# Tuning a nanobody against the RimM PRC barrel

The target is the PRC barrel domain of ribosome maturation factor RimM from Shewanella putrefaciens: EDEFYWRDLIGCEVVNTTGYNMGIVDQIVETGSNDVLLVKANAKDSFGKVERMIPFVPEQFIKTVDVQGKQILVDWDPDF

The starting nanobody is: EVQLVESGGGVVQPGGSLRLSCAASGFNFRYSFLYWYRQAAGIERELIASIGVSGSTKYVDSVKGRFTISRDNSENTMYLQMNSLRAEDTGLYYCASEELVFIGGPPRLEDYWGQGTLVTVSS

Modelled complex:
């Protein structure tokens, strides 16, 4: 689980540390520094988001990546 | 230096069309959220259209079906196609962007604004 291809993250469910479903990874965006997850929010998102950008920074923002279970755990404010 | 420069405003009769452009520089345009706002005299600035990094769009009801937001990442330019214009569409139109910044501090959204381009719809 320490190694994966970026393409393996597409379609993963993104859940924050309080259990809120942030959406599904749509693509990985290269910014010249850290890569960023582009997450398409659920249609009835409680915070009105269409999409979220979550920096792929292990330990700080990305807590776990479970490619087999198609889930990424993040420390991220869903209203950000 | 960040710049957003609107163009394409002018005077048009009701039912007419205009295409606004917003030329951007000095920030990561391709990976920013982009917006059009408008402000009529004496009224607070209102958001009318948005376009995400993925190209997903959102419109307020008053312009839905008449206005189309788009972006050209190769030209760092956002557009607003305005059709079936009405007198109530008269106002100063601003482009705006939000850039995610997380190097050198806590994550934040930096807002950038243009100076506005005037659209006058008069019969």
């Amino acid at each position: 689980e320490d190694e994966f291809y970026w393409r393996d993250l597409i379609g993963c469910e993104v859940v924050n540390t309080t259990g809120y479903n942030m959406g599904i990874v749509d693509q990985i965006v290269e910014t010249g520094s850290n890569d960023v997850l582009l997450v398409k929010a659920n249609a009835k998102d409680s915070f009105g988001k269409v999409e979220r950008m979550i920096p792929f920074v292990p330990e700080q923002f990305i807590k776990t990546v479970d490619v087999q279970g198609k889930q990424i755990l993040v420390d991220w404010d869903p209203d950000f | 230096e960040v710049q957003l420069v609107e163009s394409g405003g002018g005077v048009v009769q009701p039912g007419g069309s205009l295409r606004l452009s917003c030329a951007a520089s000095g920030f990561n345009f391709r990976y920013s959220f982009l917006y059009w706002y408008r402000q009529a005299a004496g009224i607070e600035r209102e958001l009318i259209a948005s376009i995400g990094v993925s190209g997903s769009t959102k419109y307020v009801d008053s312009v839905k079906g008449r206005f189309t937001i788009s972006r050209d990442n190769s030209e760092n330019t956002m557009y607003l196609q305005m059709n079936s214009l009405r007198a109530e569409d008269t106002g100063l139109y601003y482009c705006a962007s939000e850039e995610l910044v997380f190097i050198g501090g806590p994550p934040r959204l930096e807002d950038y604004w243009g100076q506005g381009t005037l659209v006058t719809v008069s019969s």

The site spans target strands carrying D26, Q27, V29, V36, L38, K40, E51, M53 and P55, along with loop residues including S33, N34, V50, F61, W76 and F80. Numbering runs sequentially along each chain, without an antibody scheme. Every structure and binding outcome here is computed, not measured.

## Step 1: Y31L + V53I

The starting nanobody has no reliable placement on the target. What happens if CDR1 trades tyrosine for leucine and CDR2 valine for isoleucine?

Prediction: The effect is about neutral. The placement stays uncertain, and the starting design remains the current lead.

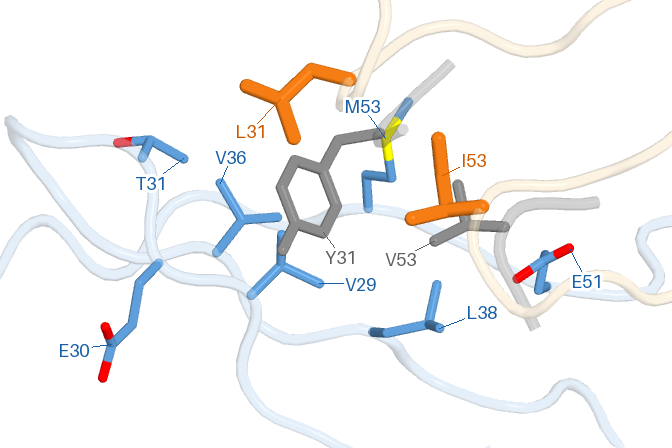
Y31L + V53I near target V29, L38 and M53, with old side chains gray, new ones orange and target residues blue. Dashes in these pictures mark polar contacts in a single prediction; the description keeps to bonds found in a majority of the models.

## Step 2: F33I + S54T + I103R

With no dependable contacts to go on, what do you expect from one substitution in each CDR?

Prediction: The trio is predicted to strengthen binding and becomes the current lead. In a now well-defined complex, I33 rests against target E51 and M53. T54 meets target D26, Q27, L38 and E51, with backbone and side-chain hydrogen bonds to E51. R103 finds no lasting partner. This step cannot apportion the credit.

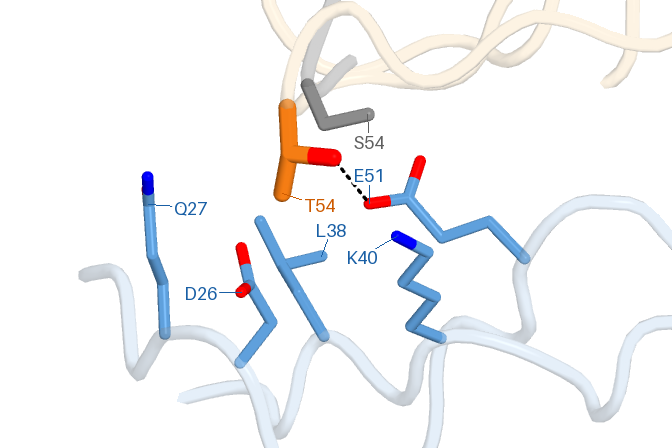
S54T with target D26, Q27, L38 and E51.

## Step 3: T54K

In CDR2, T54 sits among target D26, Q27, L38 and E51. How does a lysine fare near those two acids?

Prediction: The predicted effect is strongly negative, and the complex is no longer well defined. Lysine is probably too long for this spot, despite its complementary charge.

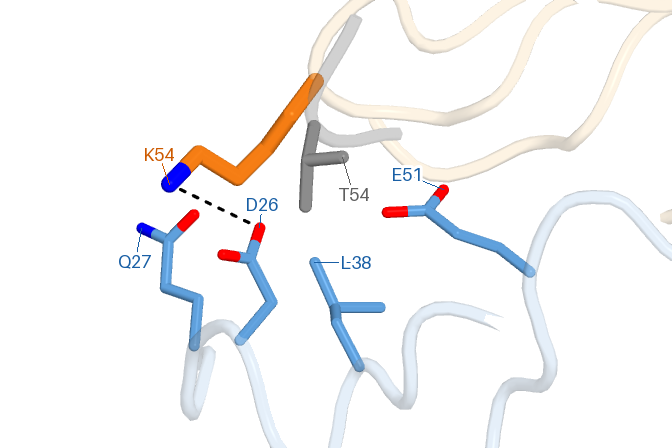
T54K with target D26, Q27, L38 and E51.

## Step 4: Y31L

Y31 in CDR1 lies against target V29. What does leucine do on its own in the current lead?

Prediction: Leucine is predicted to strengthen binding and is kept. It also touches target V29, whose nonpolar side chain may suit a compact aliphatic partner better than a phenol ring.

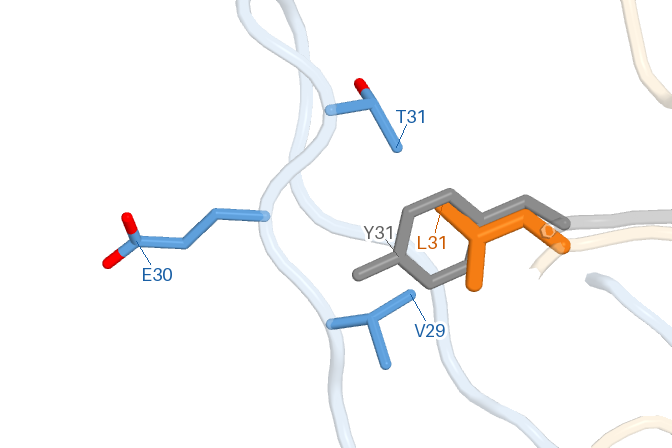
Y31L with target V29, E30 and T31.

## Step 5: V53W + S56W + P107Y

In CDR2, V53 touches target L38 and makes a backbone hydrogen bond to E51, while S56 grazes target K40 and V50. P107 in CDR3 meets target P55 and F61. What if all three become aromatic?

Prediction: Together they are predicted to weaken binding sharply, leaving no reliable placement. Crowding is plausible, though no single ring can be blamed.

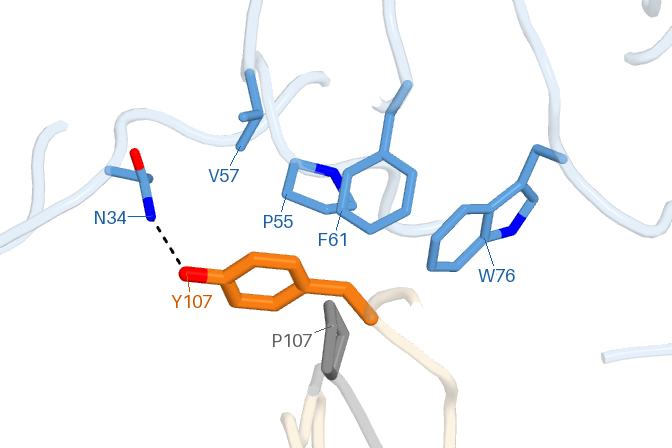
P107Y with target P55, F61 and W76.

## Step 6: L31R

Binder L31 contacts target V29, next to the acidic E30. How does arginine compare?

Prediction: A large negative effect is predicted, and the binding geometry becomes uncertain. A long, charged side chain probably makes a poor partner for target V29.

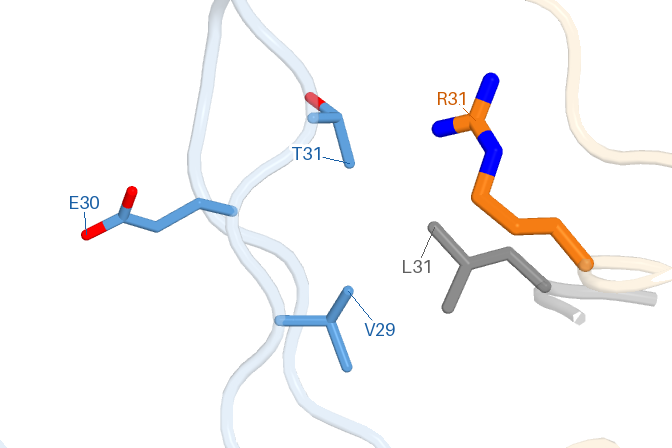
L31R with target V29, E30 and T31.

## Step 7: R108V + D111H

In CDR3, R108 brushes target F80, and D111 has no regular target contact. What follows from replacing both charged residues?

Prediction: The predicted effect is positive, and both carry forward. V108 still only brushes target F80, while binder S56 settles against target K40. Valine may be a more suitable neighbour for the aromatic ring, but the contacts do not clearly explain the gain.

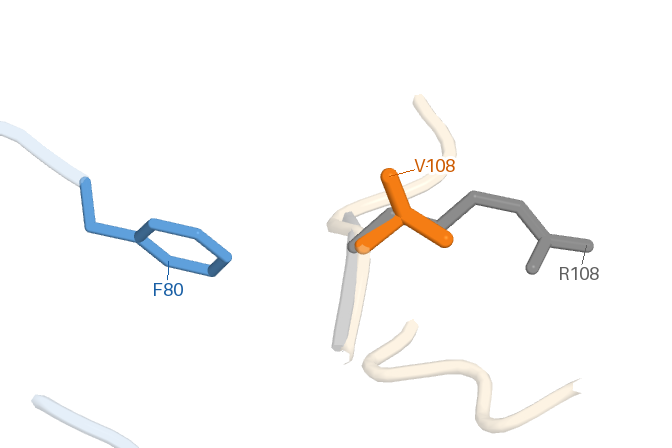
R108V with target F80.

## Step 8: E110A

E110 in CDR3 has no consistent target partner. Does trimming it to alanine matter?

Prediction: Little change is predicted, so E110 stays. Alanine also lacks a partner. Elsewhere, binder F102 gains target V57 and F61, while binder P107 loses target P55.

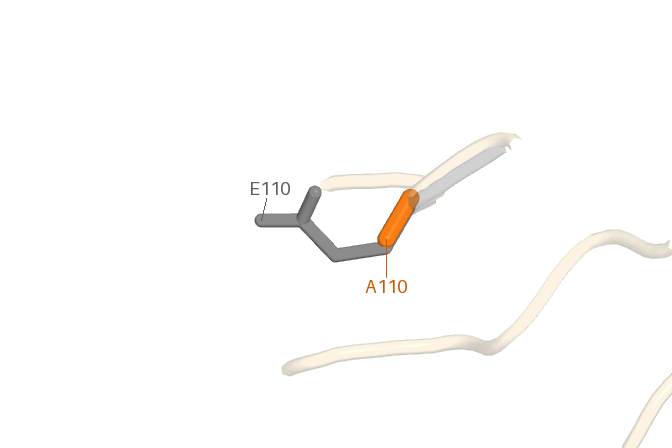
E110A, with no target residue close enough to draw.

## Step 9: I33V

I33 in CDR1 rests on target E51 and M53. What difference does one carbon fewer make?

Prediction: Valine is predicted to weaken binding greatly. It only skims target V50, E51 and M53, suggesting that reach matters here. Binder S56 also loses its packing against target K40, and binder K58 shifts from target A43 and G48 to K49.

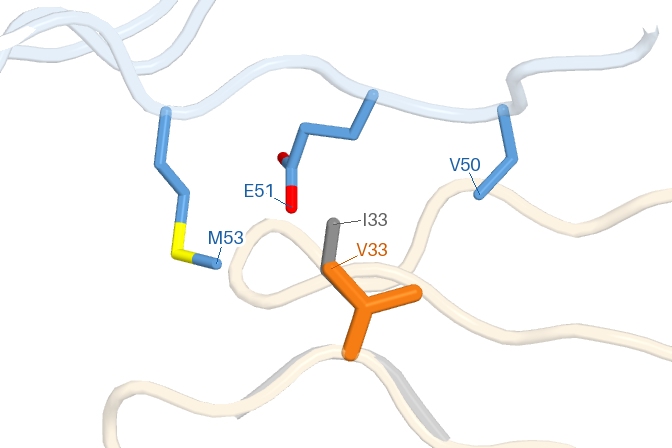
I33V with target V50, E51 and M53.

## Step 10: E98W + P107V + V108D

Within CDR3, E98 grazes target M53, P107 nestles against target P55, F61 and W76, and V108 skims target F80. What comes of adding a ring, replacing the proline and introducing an acid?

Prediction: The predicted effect is strongly negative, with no dependable complex. Added bulk, lost proline rigidity or a charge near target F80 could each contribute.

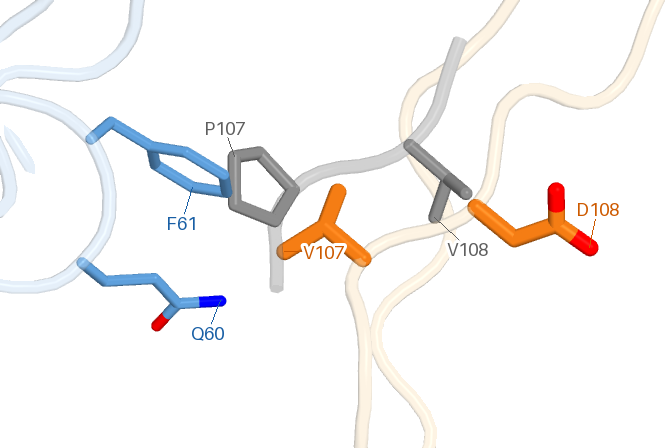
P107V + V108D with target Q60 and F61, the earlier binder overlaid.

## Step 11: V53R + S56N + P107I

Binder V53 contacts target L38 and E51, S56 meets target K40, and P107 meets target P55, F61 and W76. How do arginine, asparagine and isoleucine fare in their places?

Prediction: This set is predicted to weaken binding severely, and no clear placement emerges. All three sets replacing P107 fare badly, hinting that proline matters, although none isolates it.

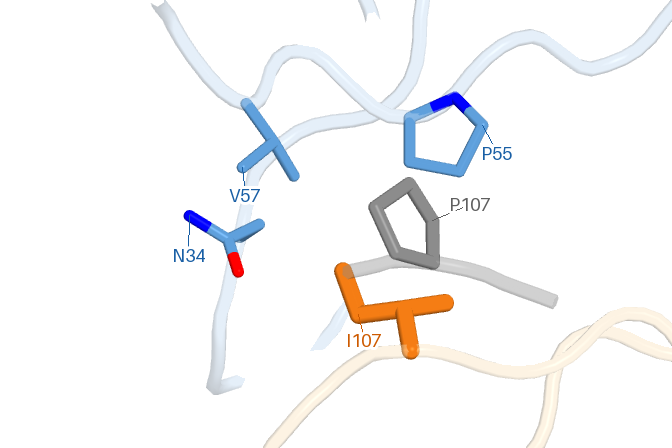
P107I with target N34, P55 and V57, the earlier binder overlaid.

## Step 12: P106I

The neighbouring CDR3 proline, P106, makes no sustained target contact. What happens when it becomes isoleucine?

Prediction: The predicted effect is positive, and I106 joins the current lead. It has no regular partner either, so contacts do not explain the gain. A change in loop flexibility is one possibility.

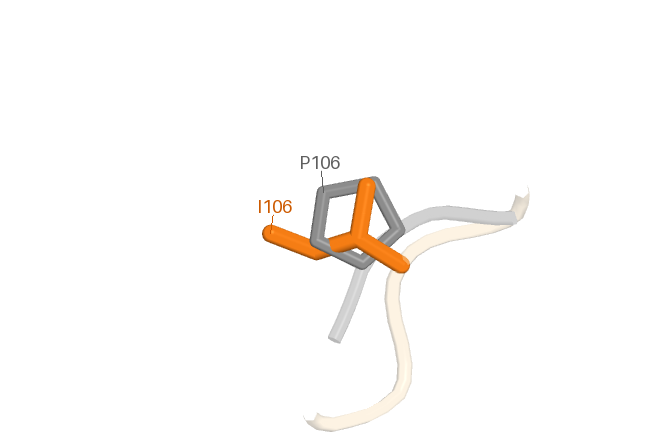
P106I, with no target residue close enough to draw.

## Step 13: N28T + V53I + H111D

N28 in CDR1 and H111 in CDR3 lack stable target contacts, while V53 meets target L38 and E51. What does changing all three do?

Prediction: Binding is predicted to stay about the same, and none is kept. I53 adds target M53, binder F102 loses target S33, and T28 and D111 remain unengaged. Tolerance of the restored aspartate hints that R108V mattered more in step 7.

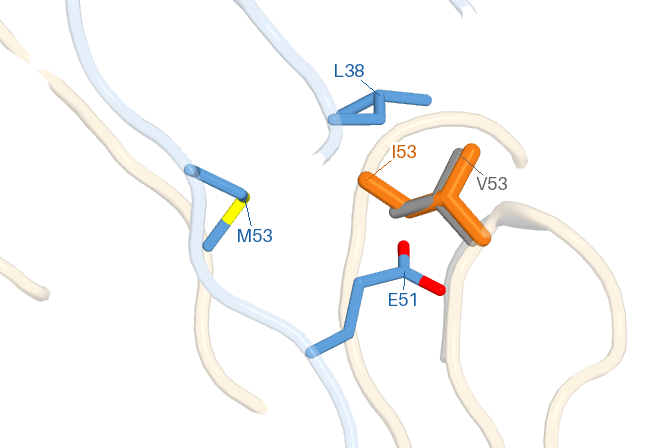
V53I with target L38, E51 and M53.

## Step 14: T54S

Binder T54 touches target D26, Q27 and L38 and hydrogen-bonds to E51. What if it loses its methyl group?

Prediction: The effect is roughly neutral, and T54 stays. Serine gives up packing against target Q27, L38 and E51, but keeps the E51 hydrogen bonds and adds one to D26. A small hydroxyl side chain seems to be what counts.

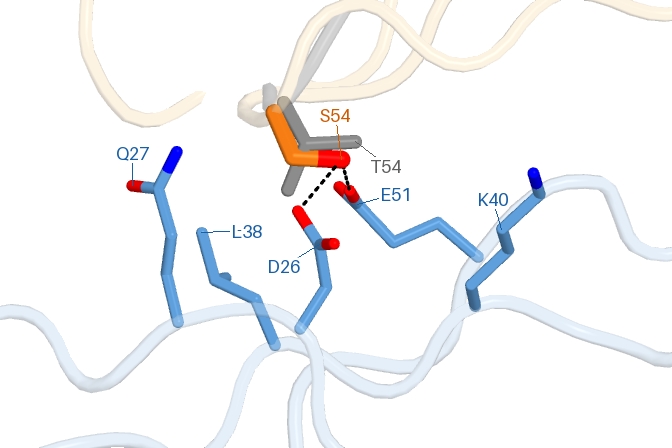
T54S with target D26, Q27, L38 and E51.

## Step 15: F102L

F102 in CDR3 lies against target S33, N34 and P55. How does a nonaromatic hydrophobe compare?

Prediction: Leucine is predicted to weaken binding. It retains target N34 and P55 but loses S33, and binder S50 loses target V50. The broader ring probably covers this surface better, since losing the target S33 contact was tolerated in steps 13 and 14.

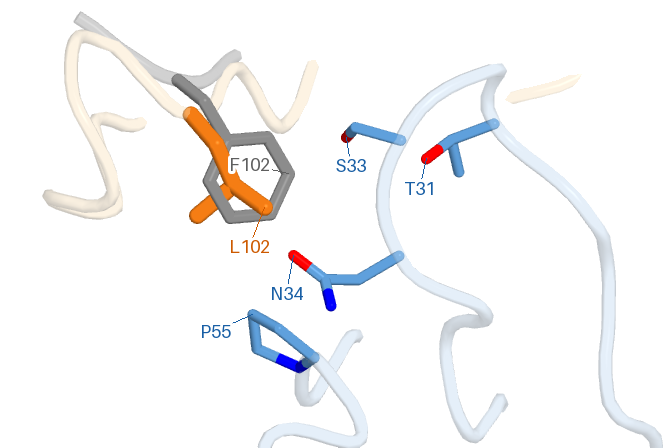
F102L with target S33, N34 and P55.

## Step 16: I33N

Binder I33 contacts target E51 and M53. What does a polar amide do there?

Prediction: The predicted effect is negative, though less so than with valine. Asparagine loses that packing but hydrogen-bonds to the backbone of target E51, which may partly compensate. Contacts also shift around binder T54, S56 and K58.

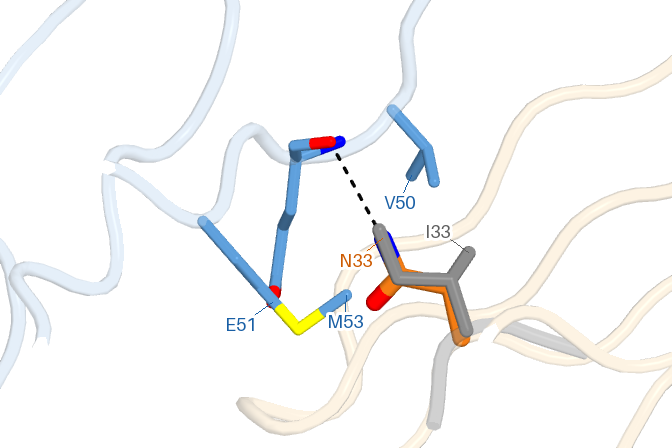
I33N with target V50, E51 and M53.

## Step 17: V53I

Binder V53 leans on target L38 and makes a backbone hydrogen bond to E51. What does isoleucine do alone?

Prediction: No appreciable change is predicted, so valine stays. Isoleucine preserves those contacts and reaches target M53. Binder L100 gains target F80 while binder S56 loses target K40, so the shifts may cancel.

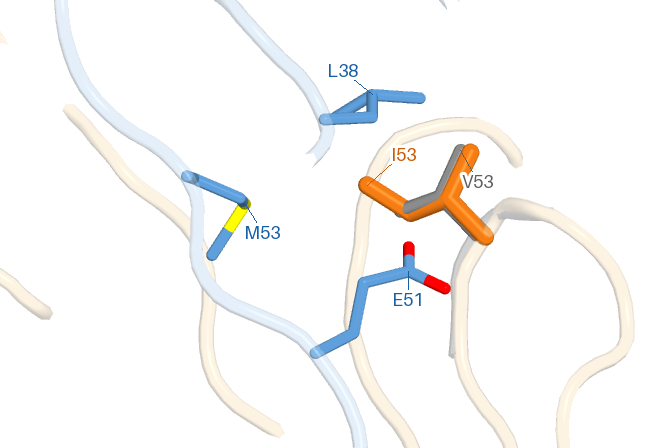
V53I with target L38, E51 and M53.

## What this target wants from a binder

The best design comes from step 12 and carries Y31L + F33I + S54T + I103R + P106I + R108V + D111H. It is predicted to bind far more strongly than the start.

Its sequence is: EVQLVESGGGVVQPGGSLRLSCAASGFNFRLSILYWYRQAAGIERELIASIGVTGSTKYVDSVKGRFTISRDNSENTMYLQMNSLRAEDTGLYYCASEELVFRGGIPVLEHYWGQGTLVTVSS

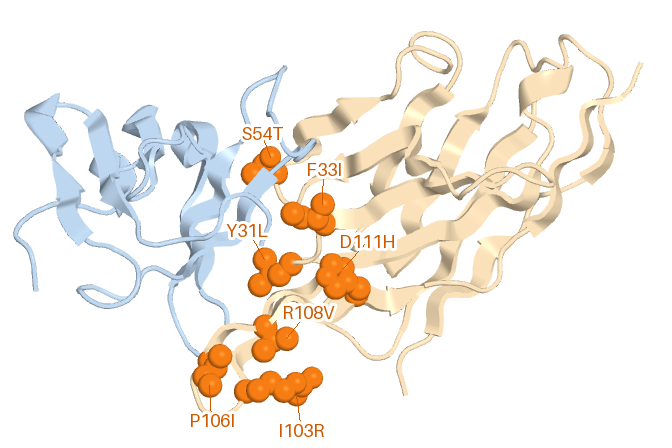
The final complex, with the target pale blue, the binder pale orange and side chains that differ from the start as orange spheres.

In CDR1, the predictions favor aliphatic side chains of the right size: leucine at 31 against target V29 and T31, and isoleucine at 33 against target E51 and M53. In CDR2, they favor valine or isoleucine at 53 beside target L38, and threonine or serine at 54 for hydrogen bonding to target E51.

In CDR3, they favor phenylalanine at 102 over target S33, N34 and P55, and probably proline at 107 against target P55, F61 and W76. Isoleucine is preferred to proline at 106 despite lacking a stable contact. Binder S50, K58, L100 and L109 also line the modelled interface but were never varied.

The predictions argue against arginine at binder position 31, lysine at 54, valine or asparagine at 33, leucine at 102, and combinations that replace P107.